Side-chain edits to a minibinder against YgiN

The target is the bacterial quinol monooxygenase YgiN, possibly a single domain of it, with this sequence: MKLLFLTLATTVLLMTSAAAEAPYRHVVFFKFKDTATPEQVQTIEKAFIELAKKIDTVEAFEWGTNVSPENLNDGFTHCFFVTFANKAGLETYLPHPSHQSFVAQLKPILDKVCVLDYVAK

The starting binder is a 76-residue miniprotein: QVYEFESEEELRRFQIEQFIEYARGLLRDERDLALVREALERRASKEEIARLFLRVFGGDREKAAEAFYYYFGLRV

The predicted pose of the binder on its target:
Amino acid sequence: MKLLFLTLATTVLLMTSAAAEAPYRHVVFFKFKDTATPEQVQTIEKAFIELAKKIDTVEAFEWGTNVSPENLNDGFTHCFFVTFANKAGLETYLPHPSHQSFVAQLKPILDKVCVLDYVAK
Amino acid sequence: QVYEFESEEELRRFQIEQFIEYARGLLRDERDLALVREALERRASKEEIARLFLRVFGGDREKAAEAFYYYFGLRV
Repeated sequence: MKLLFLTLATTVLLMTSAAAEAPYRHVVFFKFKDTATPEQVQTIEKAFIELAKKIDTVEAFEWGTNVSPENLNDGFTHCFFVTFANKAGLETYLPHPSHQSFVAQLKPILDKVCVLDYVAK
Repeated sequence: QVYEFESEEELRRFQIEQFIEYARGLLRDERDLALVREALERRASKEEIARLFLRVFGGDREKAAEAFYYYFGLRV
């Protein structure tokens, strides 16, 4: 009876641990200050592209600017869609020196930011 | 023009100057700005800096928190 309960508990634990790891998405929206020039904005666009190449935990990177005519973007113009294999990838990315340098360059022209982090469903 | 920093100390100096320029419009007293700069330059603890910001912003917790996040962390 004791051995049977142990065997059953072991089997249930193994069955619950078999799930595949889903990607971790880090989705970032920027609204730039009204005083930001197109050149300054382009510099940040290029800097983010290079940042994504420099940090080894970045599995995928895509970005674009709003083209929706509905005016439901709340002034956000840019979306940067960063994918990691898991949350540990994000936790390597955030303190990385290249990321800190990027943030320092971004701050002078950034009005607001929105970040959504999620595990792909 | 993308900036590249040659060392962590160069980046840190840039971050301090960037914060002081941010704070110049918010802190009217040059003595308060000097206290902030000195604390950042000597790598005061986050707890000490949080208390200093609360003091120099006249007890305004919202402004002190906003300044703290400006210096320490956008999680972008």

The site is mostly helical, taking in target A47 and much of the stretch from Y93 to K107, along with loop residue P108 and strand residues H26, V28, F30 and V113. Every structure and binding outcome here comes from computational prediction, not measurement. Each trial edits the best design so far, called the parent.

1. L11F, in the binder's first helix, gives a predicted loss. Binder L11 rests against target Q100, whereas the phenylalanine variant cannot be placed reliably on the target. The ring may be awkward to accommodate, but there are no dependable new contacts to confirm this. L11 stays.

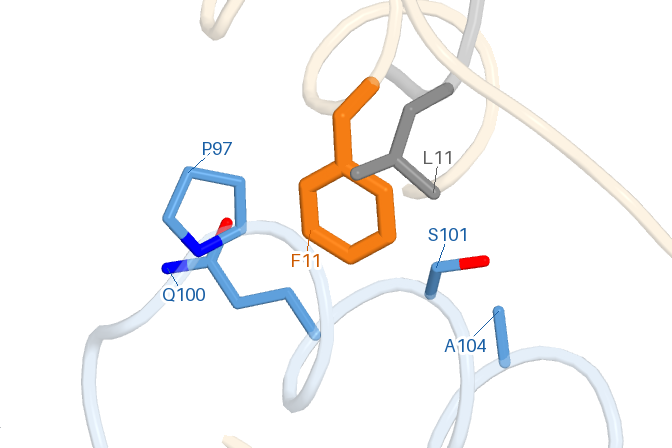
L11F, with the old side chain gray, the new one orange, and target P97, Q100, S101 and A104 blue. Dashes in these pictures mark polar contacts in a single prediction; the text counts only contacts that most of the models share.

2. R75Q, in the binder's C-terminal loop, underperforms the parent in silico. Arginine lies against target L94, and with glutamine the binding mode becomes uncertain. Arginine's long stem can serve as a nonpolar surface, which the shorter glutamine may fail to supply. The edit is dropped.

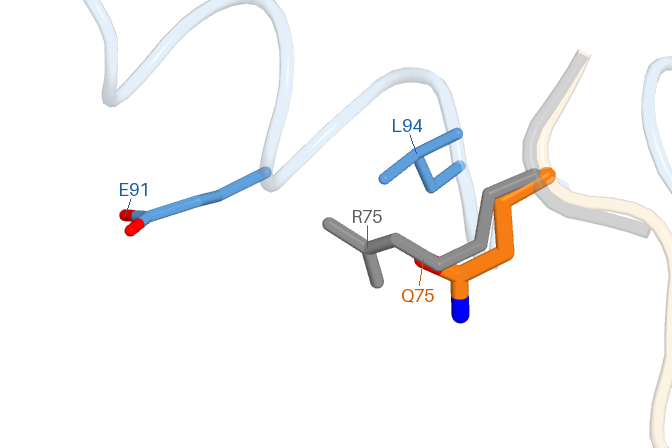
R75Q with target E91 and L94.

3. Y71F, in the binder's fourth helix, leaves predicted binding essentially unchanged. Either ring only grazes target K107, so the tyrosine hydroxyl appears to add little. The parent keeps Y71.

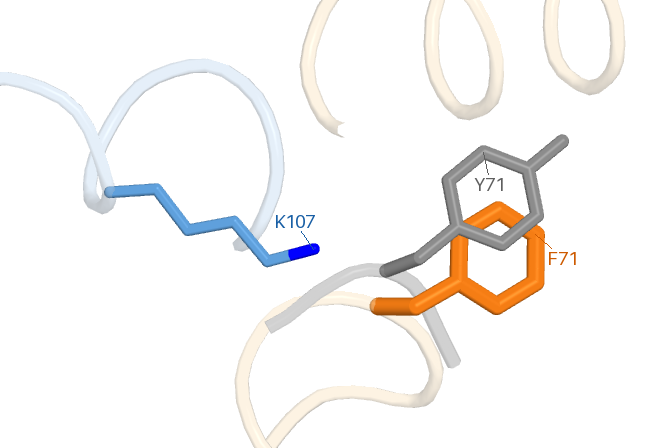
Y71F with target K107.

4. V2L, in the binder's N-terminal loop, brings a predicted gain. Valine contacts target A47, while leucine also reaches E50, L51, K54 and F102 and makes a backbone hydrogen bond to E50. Binder Q1 adds a backbone hydrogen bond to target Q105. The longer hydrophobic side chain probably spans the space between target A47 and F102 more fully. This variant becomes the parent.

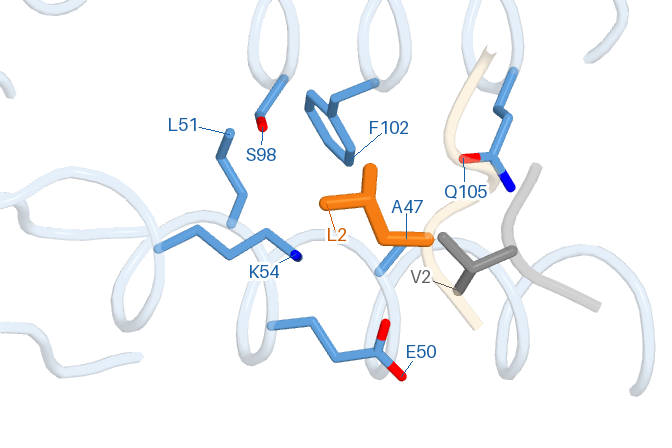
V2L, with the old binder overlaid on the new pose, among target residues including A47, E50, L51, K54 and F102.

5. With Q18T, in the first helix, the binder outperforms its parent in silico. Glutamine hydrogen-bonds to the backbone of target A104 and leans on A104 and K107, whereas threonine sits against K107 and P108. Binder F14 gains contact with target P108, and binder Y70 and Y71 form new hydrogen bonds with target K107. In exchange, binder Y3 loses a backbone hydrogen bond to target S101, and binder L11 eases away from target Q100. The shorter side chain may let the binder settle closer around K107 and P108 of the target. Q18T is carried forward with V2L.

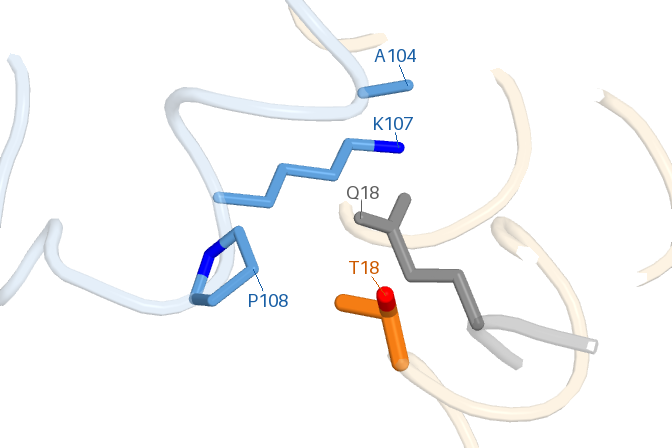
Q18T with target A104, K107 and P108.

6. L2R produces a predicted loss. In this parent, binder L2 nestles against target A47 and F102, but arginine gives up both and merely brushes target Q105. A charged group is probably a poor match for that nonpolar patch, and leucine is retained.

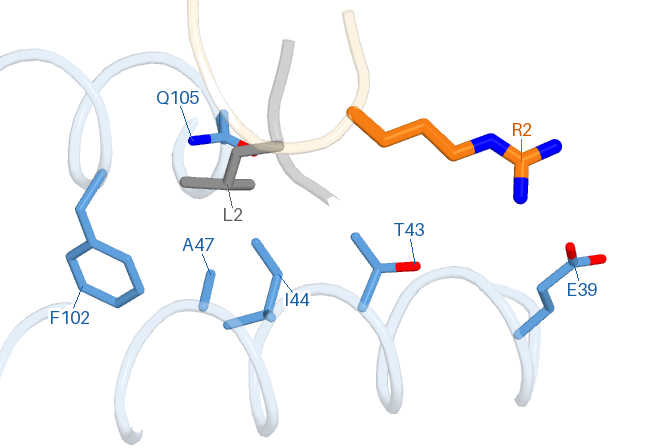
L2R with target residues including A47, F102 and Q105.

7. A large predicted loss follows F14L, in the binder's first helix. Phenylalanine covers target A104 and P108, while leucine reaches only A104. Binder Y3 recovers its hydrogen bond to target S101, and binder L11 its contact with target Q100, without making up the difference. Aromatic faces stack well on proline, so the missing P108 contact is a plausible cause. F14 stays.

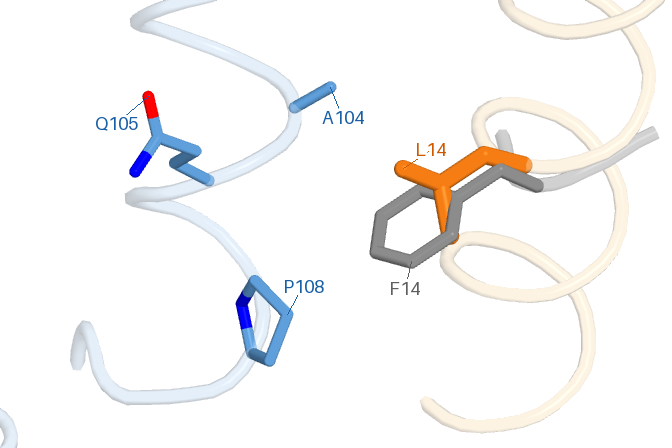
F14L with target A104, Q105 and P108.

8. F68H, in the binder's fourth helix, underperforms in silico. Neither residue has lasting contact with the target, and the return of the hydrogen bond between binder Y3 and target S101 does not explain the result. The more polar histidine might disturb the binder's own packing. The parent is unchanged.

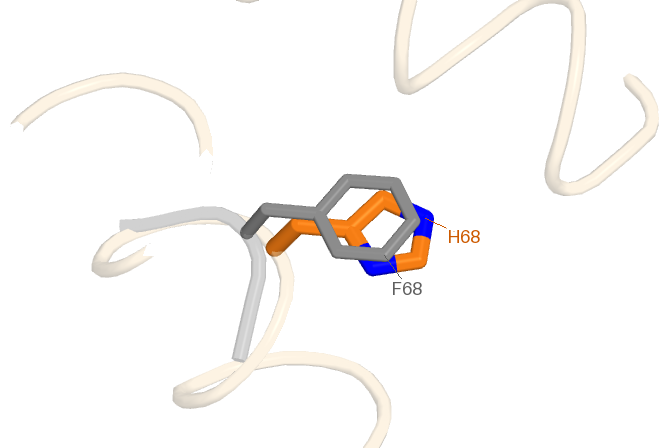
F68H, with no target residue near enough to draw.

9. F5M, in the binder's N-terminal loop, causes a large predicted loss. The ring lies against target S101, and the methionine variant has no trustworthy placement. Since methionine is also hydrophobic, the position may depend on the flat, rigid shape of phenylalanine. The edit is discarded.

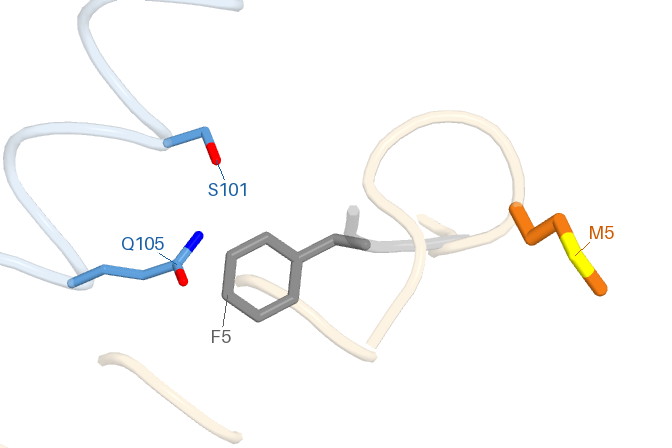
F5M, overlaid on the earlier design's pose, with target S101 and Q105.

10. L2K yields a predicted loss. Leucine's contacts with target A47 and F102 give way to a glancing touch on Q105, as with arginine. Lysine's hydrocarbon stem apparently cannot stand in for leucine when it ends in a charge. L2 remains.

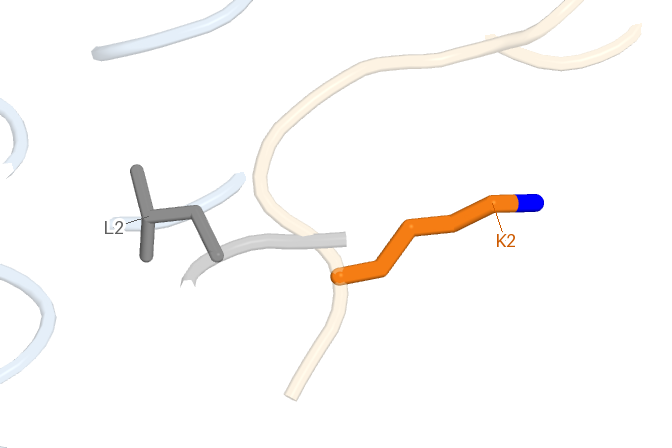
L2K, with the old binder overlaid on the new pose and no target residue near enough to draw.

11. L11F, now made alongside V2L and Q18T, again underperforms in silico. Leucine only skims target Q100 and A104, and phenylalanine presses against both, so the contacts do not account for the loss. The extra bulk may carry a cost in fit that outweighs the added contact. The edit is not kept.

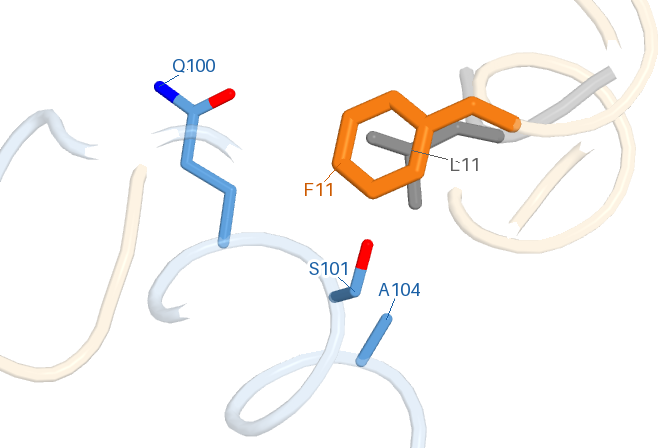
L11F with target Q100, S101 and A104.

12. For L2D, the predicted loss is large. Aspartate abandons leucine's partners, target A47 and F102, and scarcely reaches Q105. Charges of both signs have now lost ground here, which suggests a need for nonpolar character. Aspartate may fare worst because it is short as well as charged. The parent keeps leucine.

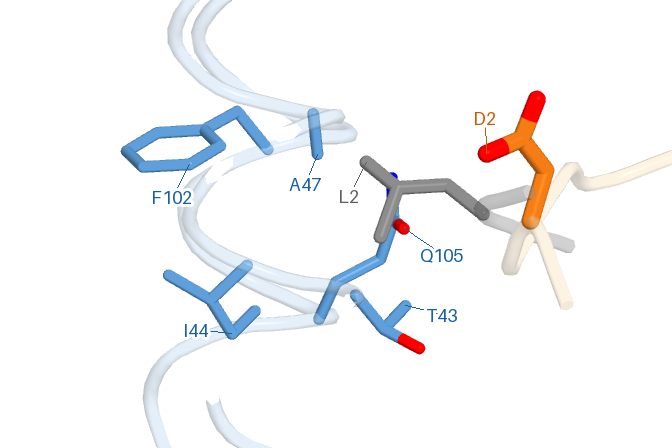
L2D with target T43, I44, A47, F102 and Q105.

13. V76N, at the binder's C terminus, underperforms by a wide margin in silico. Valine tucks among target V28, F30, F102, L106 and V113, while its backbone hydrogen-bonds to target H26 and Y93. With asparagine, no reliable complex emerges. The side chains are similar in size, so the likely problem is burying a polar amide in a hydrophobic pocket. V76 is retained.

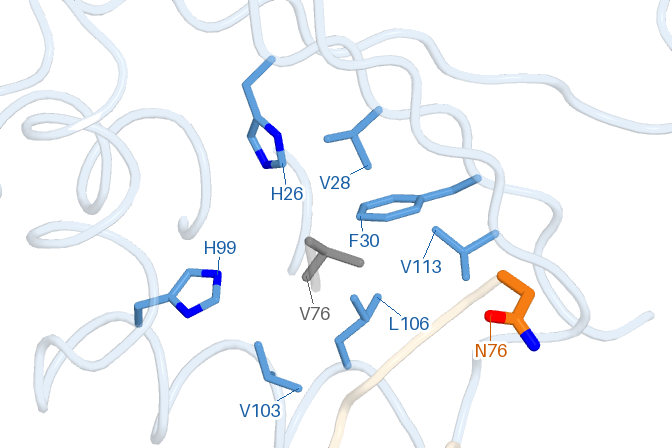
V76N, overlaid on the earlier design's pose, with target residues including H26, V28, F30, L106 and V113.

14. T18F leads to a large predicted loss. Threonine fits against target K107 and P108, but the phenylalanine variant's position on the target is unresolved. Threonine has now outperformed both glutamine and phenylalanine in silico, consistent with limited room at this spot. T18 stays.

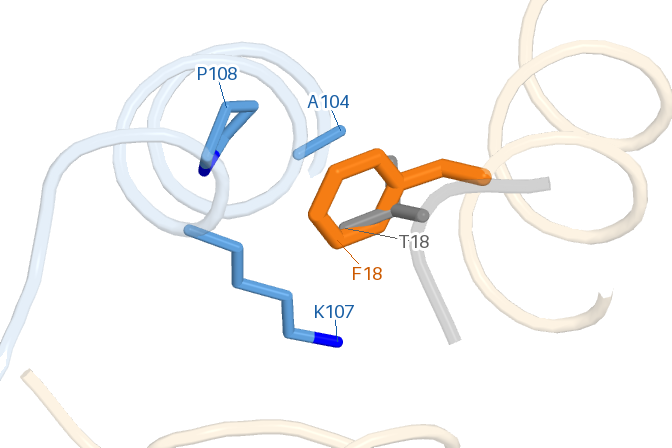
T18F with target A104, K107 and P108.

15. Q15E, in the binder's first helix, gives a predicted gain. Glutamine makes no persistent target contact, glutamate only just meets target A104, and binder V76 loses its contact with target L106. These changes do not explain the gain. Longer-range attraction to target K107 is possible, although no salt bridge is seen in this design. The edit joins the parent.

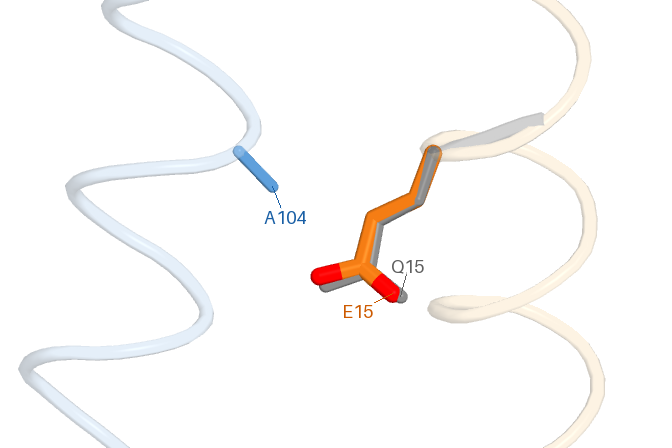
Q15E with target A104.

16. L11V underperforms heavily in silico. Both side chains sit at the fringe of target Q100, S101 and A104, and the differences lie elsewhere. Binder L2 loses target F102 and Q105, and binder F14 also loses Q105. Meanwhile, binder Y3 and F5 gain contacts with target Q105 and A104 respectively, and binder E15 forms a salt bridge with target K107. Valine, smaller and less suited to helices, may shift the first helix and loosen the neighboring hydrophobic contacts. The parent stands.

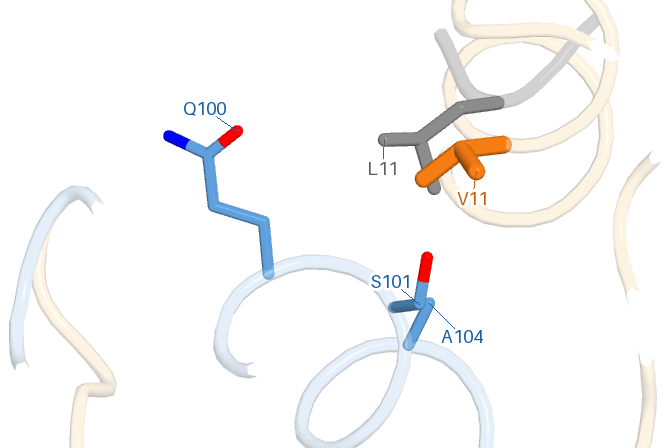
L11V with target Q100, S101 and A104.

The best design carries V2L, Q18T and Q15E, far outperforms the start in silico, and has a confidently predicted interface. Its sequence is: QLYEFESEEELRRFEIETFIEYARGLLRDERDLALVREALERRASKEEIARLFLRVFGGDREKAAEAFYYYFGLRV

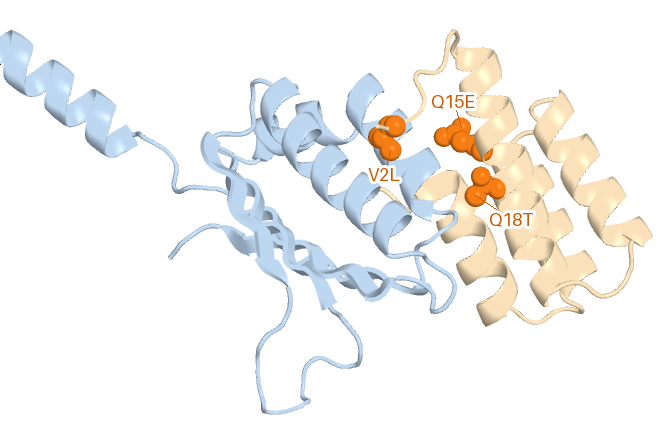
The whole final complex, with the target pale blue, the binder pale orange, and side chains that differ from the start as orange spheres.

The predictions favor a binder with hydrophobic anchors at both ends. At the C terminus, binder V76 fills the pocket of target V28, F30, F102 and V113, with backbone hydrogen bonds to target Y93 and H99. Next to it, binder R75 suits target L94 better than glutamine does. At the N terminus, position 2 favors leucine against target A47, F102 and Q105, and position 5 favors an aromatic ring over target S101 and Q105.

Between these anchors, the predictions favor aromatic binder F14 across target A104, Q105 and P108, compact binder T18 beside that proline, and glutamate over glutamine at position 15. Binder Y70 and L74 meet target K107, and the backbone of binder Y3 bonds to target Q105, though no trial edits these positions.

The computed losses argue against charge at binder position 2, a polar side chain at 76, bulk at 18, and removing the rings at 5 and 14. They also favor keeping binder L11 and F68, where edits cost predicted binding even though these residues make little or no contact with the target.